# Fitting an antibody to the DAC domain of DisA

How do you grip a surface where aromatic rings, small hydroxyl groups and charges of both signs lie close together? Rings tend to favor being covered, while polar groups pay a price for leaving water unless they find a partner. That was the problem posed by this site on the DAC domain of DisA, the DNA integrity scanning protein of *Clostridioides difficile*.

The target sequence: NKNMLYALKMISPGTPLRLGLNNVLRAKTGGLIVIATNEDVMKIVDGGFAINAEYSPSYLYELAKMDGAIVLSGDVKKILFANAQLIPDYFIETSETGTRHRTAERVAKQTGAIVIGISQRRNVITVYRGNEKYVVEDISK

The starting antibody Fv: VH: QITLKESGPTLVKPTQTLTLTCTFSGFSLTTPGMIVSWIRQPPGKALEWLALISSSDKKLNNPSLKSRLTVTKDTSKNQVVLTMTNMDPVDTATYYCARLRYDGTFDYWGQGTLVTVSS VL: DIQMTQSPSSLSTSVGDRVTITCRASQGISDYLAWYQQKPGKAPKLLIYEVSKLQSGVASRFSGSGSGTDFTFTISSLQPEDVATYFCQQYLTKLLTFGQGTKLEIK

Co-folded model of the target and the binder:
Amino acid sequence: NKNMLYALKMISPGTPLRLGLNNVLRAKTGGLIVIATNEDVMKIVDGGFAINAEYSPSYLYELAKMDGAIVLSGDVKKILFANAQLIPDYFIETSETGTRHRTAERVAKQTGAIVIGISQRRNVITVYRGNEKYVVEDISK
Amino acid sequence: QITLKESGPTLVKPTQTLTLTCTFSGFSLTTPGMIVSWIRQPPGKALEWLALISSSDKKLNNPSLKSRLTVTKDTSKNQVVLTMTNMDPVDTATYYCARLRYDGTFDYWGQGTLVTVSS
Amino acid sequence: DIQMTQSPSSLSTSVGDRVTITCRASQGISDYLAWYQQKPGKAPKLLIYEVSKLQSGVASRFSGSGSGTDFTFTISSLQPEDVATYFCQQYLTKLLTFGQGTKLEIK
């Protein structure tokens, strides 16, 4: 329970991560962001561009225009990779309907890490951690 | 270079058991997340997925053929084996093995082997 | 069980022409749609996944579009080497299913 509360705190209104996520939403590009809270995350990351730059909302926005995932450090202070392919276990069940969000749910279940999917179609941000999922209300505020 | 190749009998009689071997190179079933699958194509008809096995020894069979299909692997030989019991003329097809990507698509295929089941 | 239906079953056209093949799913499959090319006597080759993403090494004249239940595969300018049968595949469910194929020939 504290794991999801920690994730939700990271994306509270006004936080640097939330500002970046809002920028991606408004760009209507969609997004897939993984916070590497443990070493299991890097075991399922393939390819991508090593960025190794300080996190900023504007960098997140620009990098999310590429296909694939953006991998952030566990403390969300660095952008580690962009355009990364996430390779979760094929057998992990998911209730999601799109490939981006299905991948996000599987990665979260497999690694226990925080994974964020941004749906341009639904205009929402979804946070996955372990077997838990939380849809961030976007327009009602 | 990733390759897969099917081998086994090309002619079987009705009721006999078919055993096919897929030998592959360029990847290994010791690598986490690797999956090899069997697919068949009857003459002039759609491809039909049969079965798969993963590096972690997880298996799935097409429910319509589940009791007839057994898939096993020998990771030291880079081989996957399909066994299909009680063959019938309707099972005449080209049999392929292929690598399944984590998303459910097939990125590398063998050339296929035609198996004829004649009474 | 998700049935995939392709149209047309065969198509004959000229080099340089635009080719369009459609694939319809019996229920919504979101973007879990792939296209394969199978040349005579050869194994299928993956061309497109996630409806519109080209597999590495695939020529840019191949493209895909659509969503939900209705999908389109396009060759912008037909080349002689494109003579083949083309198949769609759904992979939303683990019971993977394929379209019956569209045979493409050159006049």
């Amino acid at each position: 329970n504290k794991n999801m509360l920690y994730a939700l705190k990271m994306i509270s209104p006004g936080t640097p991560l939330r500002l970046g996520l809002n920028n991606v939403l408004r760009a209507k590009t969609g997004g897939l962001i993984v916070i590497a809270t443990n070493e299991d995350v890097m075991k399922i990351v393939d390819g991508g561009f090593a960025i190794n730059a300080e996190y900023s909302p504007s960098y997140l926005y620009e990098l999310a225009k590429m296909d694939g995932a953006i991998v952030l450090s566990g403390d969300v202070k660095k952008i580690l990779f962009a355009n990364a392919q996430l390779i979760p276990d094929y057998f992990i069940e998911t209730s999601e309907t799109g490939t981006r969000h299905r991948t996000a749910e599987r990665v979260a279940k497999q690694t226990g890490a925080i994974v964020i999917g941004i749906s341009q179609r639904r205009n929402v941000i979804t946070v996955y951690r372990g077997n838990e999922k939380y849809v961030v209300e976007d327009i009602s505020k | 270079q990733i390759t897969l190749k099917e081998s086994g009998p090309t002619l079987v009689k009705p009721t006999q058991t078919l055993t096919l071997t897929c030998t592959f190179s360029g990847f290994s079933l010791t690598t986490p997340g690797m999956i090899v699958s069997w697919i068949r194509q009857p003459p002039g008809k759609a491809l039909e997925w049969l079965a798969l096995i993963s590096s972690s020894d997880k298996k799935l069979n097409n429910p319509s053929l589940k009791s007839r299909l057994t898939v096993t692997k020998d990771t030291s030989k880079n081989q996957v084996v399909l066994t299909m019991t009680n063959m019938d003329p309707v099972d005449t097809a080209t049999y392929y093995c292929a690598r399944l990507r984590y998303d459910g698509t097939f990125d590398y295929w063998g050339q296929g082997t035609l198996v004829t089941v004649s009474s | 069980d998700i049935q995939m239906t392709q149209s047309p079953s065969s198509l004959s056209t000229s080099v340089g022409d635009r080719v369009t093949i459609t694939c319809r799913a019996s229920q919504g499959i979101s973007d879990y749609l792939a296209w394969y090319q199978q040349k005579p006597g050869k194994a299928p080759k993956l061309l497109i996944y996630e409806v519109s993403k080209l597999q590495s090494g695939v020529a840019s004249r191949f493209s895909g579009s659509g969503s939900g239940t209705d999908f389109t595969f396009t060759i912008s300018s037909l080349q002689p080497e494109d003579v083949a049968t083309y198949f769609c595949q759904q992979y939303l469910t683990k019971l993977l299913t394929f379209g019956q194929g569209t045979k493409l020939e050159i006049k």

All the structures and binding effects here were predicted by computation, and none was measured. Residues are numbered sequentially along each chain, and the antibody's carry the label VH or VL.

Let's walk around the starting model. VH Ile35 and Leu100 lay against target Tyr90, while VH Leu52, Ser54, Lys58 and Leu60 gathered around target Phe91. VL Ser30, Asp31, Tyr32, Glu50 and Leu92 met a more polar stretch, from target Thr97 to Arg102. Each design was made from, and compared with, the best so far, which I'll call the parent sequence.

## VL K94E

We begin with a charge reversal in CDR-L3, VL K94E, which scored far below the parent sequence.

The lysine had sat near target Arg106, so on charge alone you might have welcomed a glutamate. But it had also rested against target Tyr90 and Phe91 and hydrogen-bonded to the Tyr90 backbone. With glutamate, the model could not place the antibody reliably. Those contacts probably outweighed any repulsion.

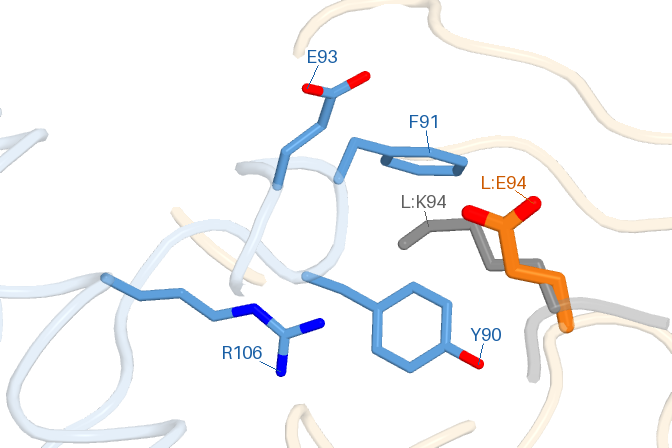
VL K94E, with the old side chain in gray, the new one in orange, and target Tyr90, Phe91, Glu93 and Arg106 in blue. These views use one predicted model apiece and draw its polar contacts as dashes; the discussion ignores those that don't recur across predictions.

## VH L60M and VL S30K/E50L

With VH L60M and VL S30K/E50L together, predicted affinity decreased.

VH Met60 still covered target Phe91. However, VL Lys30 lost the hydrogen bond to the target Thr97 backbone, and VL Leu50 lost the one to target Thr99. The unchanged VL Tyr32 also loosened its hold on target Gly98 and Thr99. I suspect the VL mutations, though this design could not separate the causes.

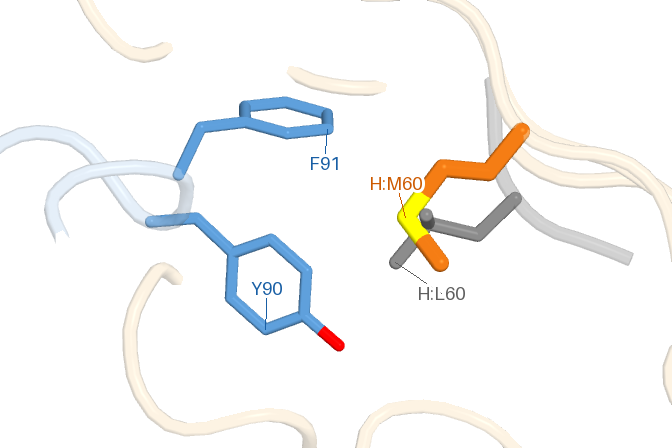
VH L60M beside target Tyr90 and Phe91.

## VH S54Y and VL D31L/L96D

Next came VH S54Y with VL D31L/L96D, and predicted affinity was much lower.

VH Ser54 had touched target Phe91, VL Asp31 had hydrogen-bonded to target Thr99, and VL Leu96 had grazed target Tyr90. No dependable complex emerged to inspect. Crowding, a missing hydrogen bond and a charge beside an aromatic ring were all plausible causes.

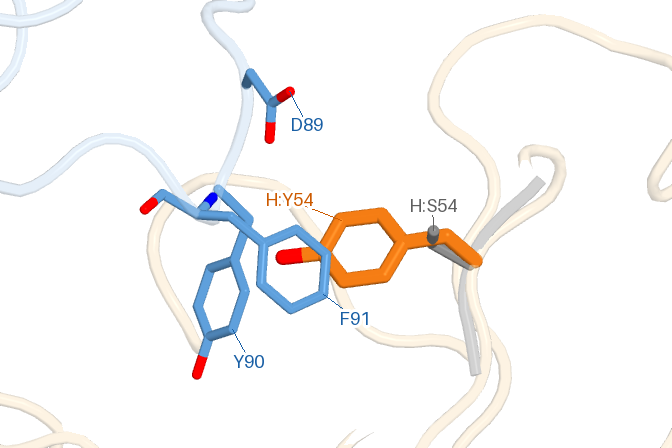
VH S54Y laid onto the parent's pose, with target Asp89, Tyr90 and Phe91.

## VH L60I/L100M/Y102N

The design carrying VH L60I/L100M/Y102N scored below the parent sequence.

The conservative swaps kept their partners, VH Ile60 on target Phe91 and VH Met100 on target Tyr90. In CDR-H3, VH Tyr102 had spread across target Gln85, Ile87 and Pro88. Asparagine kept only Ile87 of these, while adding a hydrogen bond to the target Leu86 backbone. That may have been poor compensation for a broad ring. VL Tyr32 also lost its bond to target Gly98.

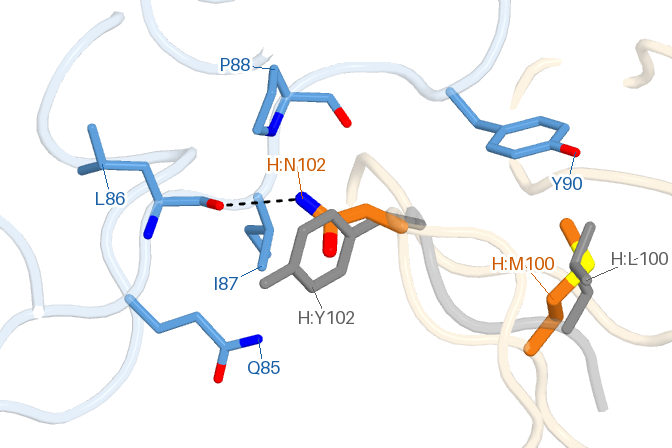
VH L100M/Y102N with target Gln85 through Pro88 and Tyr90.

## VH G104R

VH G104R, also in CDR-H3, made the antibody far less likely to bind, by the model.

Glycine had only brushed target Tyr90, and the arginine design gave no trustworthy binding geometry. Why would so faint a contact matter? Glycine takes little room and allows unusual backbone angles, so arginine may have crowded the interface or bent the loop.

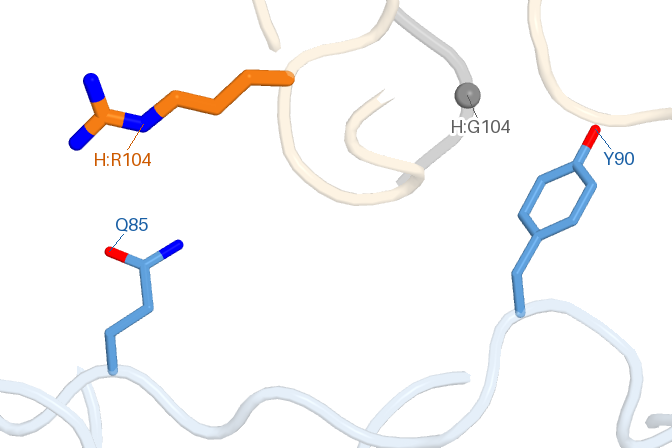
VH G104R laid onto the parent's pose, near target Gln85 and Tyr90.

## VL S30G

Trimming CDR-L1 with VL S30G left predicted affinity about the same, and the mutation was not kept.

Serine's hydrogen bond to the target Thr97 backbone disappeared, and glycine made no lasting contact. That bond was apparently worth little, perhaps because water could replace it. Its loss alone was therefore unlikely to explain the earlier design containing VL S30K.

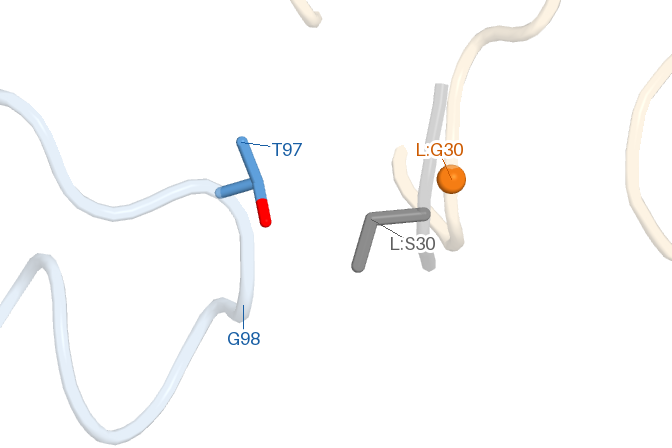
VL S30G next to target Thr97 and Gly98.

## VH I35S and VL K53T

When VH I35S was paired with VL K53T, predicted affinity decreased sharply.

VH Ile35 had given target Tyr90 a hydrophobic surface, whereas VL Lys53 had scarcely reached target Asp67. The new complex was too uncertain to interpret. Taking away that support for Tyr90 seemed the likelier cause, but neither mutation was tested alone.

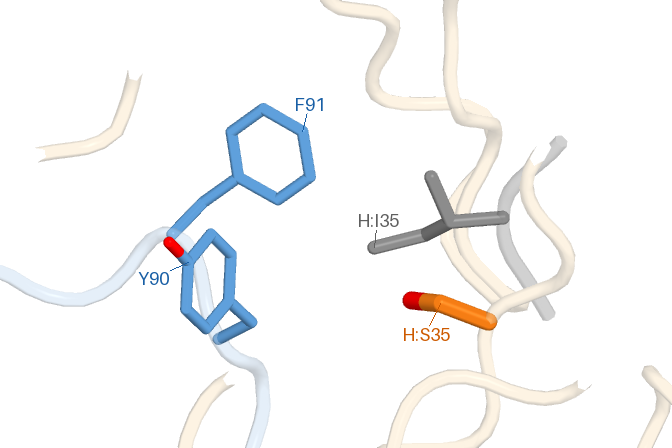
VH I35S with target Tyr90 and Phe91.

## VH S54F/Y102W and VL L92R

VH S54F/Y102W with VL L92R enlarged three side chains and scored far below the parent sequence.

The original VH residues had met target Phe91 and the patch around target Ile87, while the VL Leu92 backbone had hydrogen-bonded to target Arg102. The model found no convincing arrangement for the variant. Excess bulk could have been responsible, as could setting one arginine beside another.

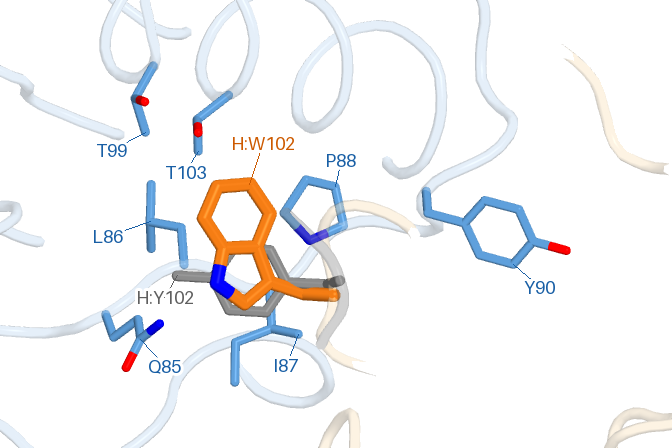
VH Y102W among target residues including Gln85, Ile87, Pro88 and Thr103.

## VH Y102M

For VH Y102M on its own, predicted affinity was lower.

Methionine stayed against target Ile87 and Pro88 but gave up target Gln85, and VL Ser30 lost its bond to target Thr97. Here the position was isolated. Together with the asparagine and tryptophan designs, this suggested that tyrosine's particular shape and chemistry suited the patch.

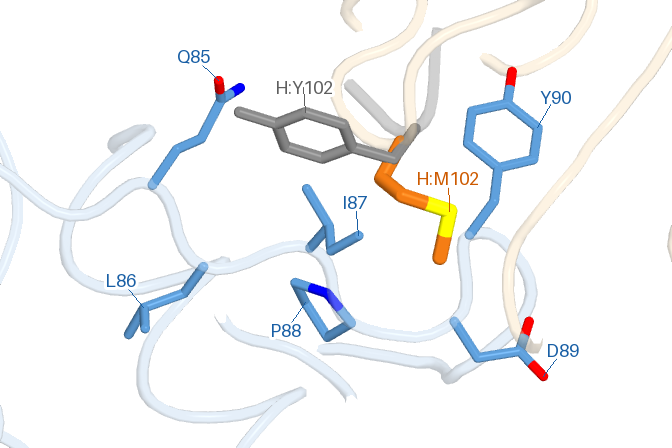
VH Y102M along the target loop from Gln85 to Tyr90.

## VH S56D and VL Y32E

VH S56D and VL Y32E introduced two acids, and predicted affinity increased. This design became the parent sequence.

VL Tyr32 had lain across target Thr97, Gly98, Thr99 and Arg102. Glutamate surrendered that packing, but hydrogen-bonded to the backbone and side chain of Thr99 and formed a salt bridge with Arg102. Nearby, VL Ser30 shifted its bond to target Gly98, and VL Asp31 settled against the same glycine.

VH Ser56 had made no stable contact, and its replacement sat near the like charge of target Asp89. So the smaller, polar residue in VL looked the likelier source of the gain, although that remained an inference.

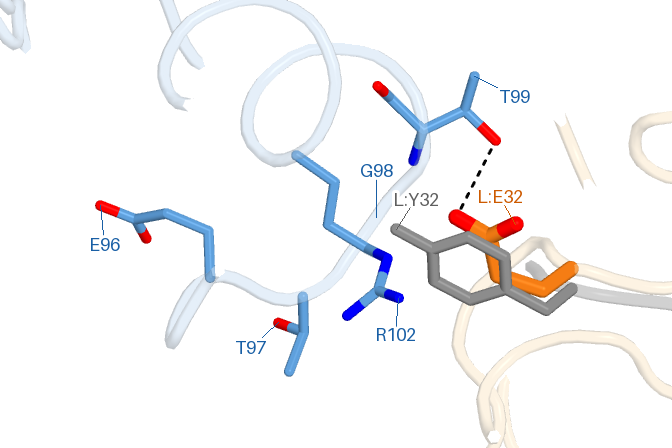
VL Y32E with target Glu96 through Thr99 and Arg102.

## VH D103P

VH D103P scored above the new parent sequence and was carried forward.

Aspartate had only skimmed target Tyr90, and proline did little more, skimming target Thr99 too. The larger change was next door. VH Tyr102 gave up a hydrogen bond to target Gln85, formed others with target Thr103 and Arg106, and leaned against Thr103. Proline restricts the backbone, so it may have helped by positioning its neighbor.

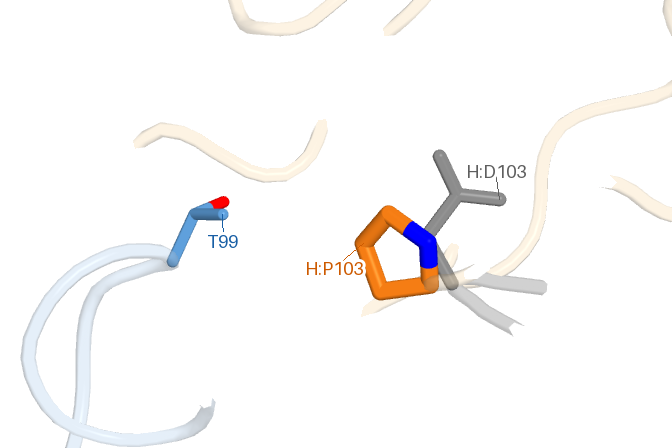
VH D103P near target Thr99.

## VH K59I/L60A

In CDR-H2, VH K59I/L60A scored about level with the parent sequence, which stayed in place.

VH position 59 remained at the fringe of target Phe91, and VH Ala60 largely lost leucine's contact with that ring. Meanwhile, VL Lys94 traded its bond to the target Tyr90 backbone for a salt bridge with target Glu93. Either these changes balanced, or the leucine had contributed little.

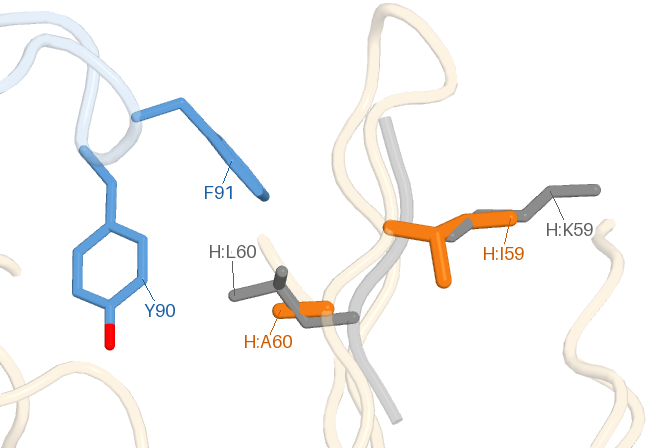
VH K59I/L60A beside target Tyr90 and Phe91.

## VH P103S and VL L92D

Combining VH P103S with VL L92D made binding less likely, by the model.

VL Asp92 kept the backbone hydrogen bond to target Arg102 and replaced leucine's packing there with a salt bridge. VH Ser103, like proline, hardly met the target, but VH Tyr102 lost its hold on target Arg106. VL Lys53 also lost a salt bridge with target Asp67. A looser CDR-H3 would fit this result, as would a preference for a nonpolar residue at VL position 92.

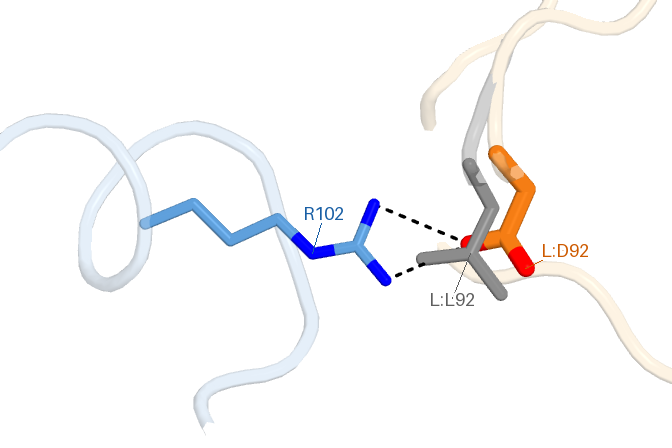
VL L92D with target Arg102.

## VH I35L and VL E32S/L92F

With VH I35L and VL E32S/L92F, predicted affinity was higher, and all three mutations were kept.

VH Leu35 still supported target Tyr90, and more of CDR-H1 joined in. VH Pro32 met target Asp89 and made a backbone-to-backbone hydrogen bond with Tyr90, while VH Met34 reached target Ile87. VL Phe92 retained leucine's contacts with target Arg102 and extended to target Thr97. Aromatic rings often pair well with arginine.

Notice that VL Ser32 gave up glutamate's salt bridge and hydrogen bonds, and VL Ser30 lost its bond to target Gly98. Those interactions were evidently dispensable in this setting, but no single mutation could be credited with the gain.

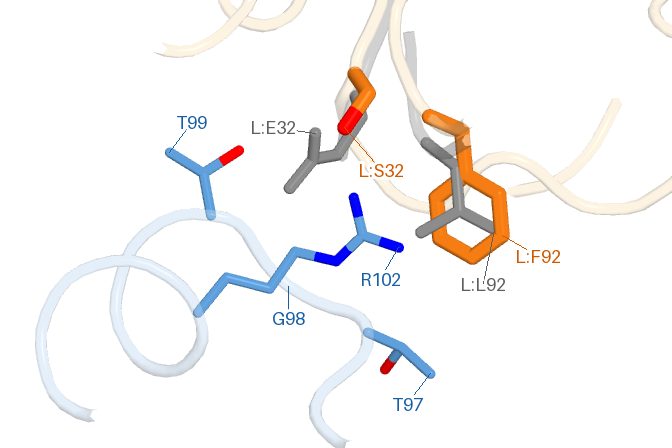
VL E32S/L92F with target Thr97, Gly98, Thr99 and Arg102.

## Taken together: VH I35L/S56D/D103P and VL Y32S/L92F

That last design was the best overall. It scored far above the start, and its interface was modelled with confidence.

The final sequence: VH: QITLKESGPTLVKPTQTLTLTCTFSGFSLTTPGMLVSWIRQPPGKALEWLALISSDDKKLNNPSLKSRLTVTKDTSKNQVVLTMTNMDPVDTATYYCARLRYPGTFDYWGQGTLVTVSS VL: DIQMTQSPSSLSTSVGDRVTITCRASQGISDSLAWYQQKPGKAPKLLIYEVSKLQSGVASRFSGSGSGTDFTFTISSLQPEDVATYFCQQYFTKLLTFGQGTKLEIK

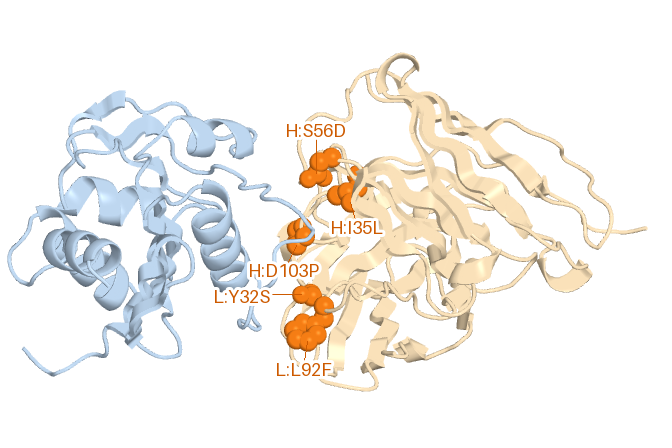
The whole final complex, with the target in pale blue, the antibody in pale orange, and side chains that differ from the start as orange spheres.

So what did this target want? Around target Tyr90 and Phe91, the predictions favored a hydrophobic cradle, formed in the end by VH Leu35, Leu52 and Leu100. VH Lys58 paired with target Asp89 at its edge, and VL Lys94 was strongly preferred to glutamate. In CDR-H3, they favored VH Tyr102, spanning target Ile87, Pro88, Thr103 and Arg106, followed by proline and glycine.

On the polar side, the best prediction kept VL Asp31 and Glu50 beside target Thr99, with a small residue at VL position 32 and the aromatic VL Phe92 against target Arg102. Those preferences came from combined mutations, so hold them loosely. VL Ser30 and VH Leu60 tolerated trimming.

The predictions argued against an acid at VL position 94, arginine at VH position 104 and replacing VH Tyr102. More tentatively, they disfavored large rings at VH position 54, serine at VH position 35 and either charge at VL position 92.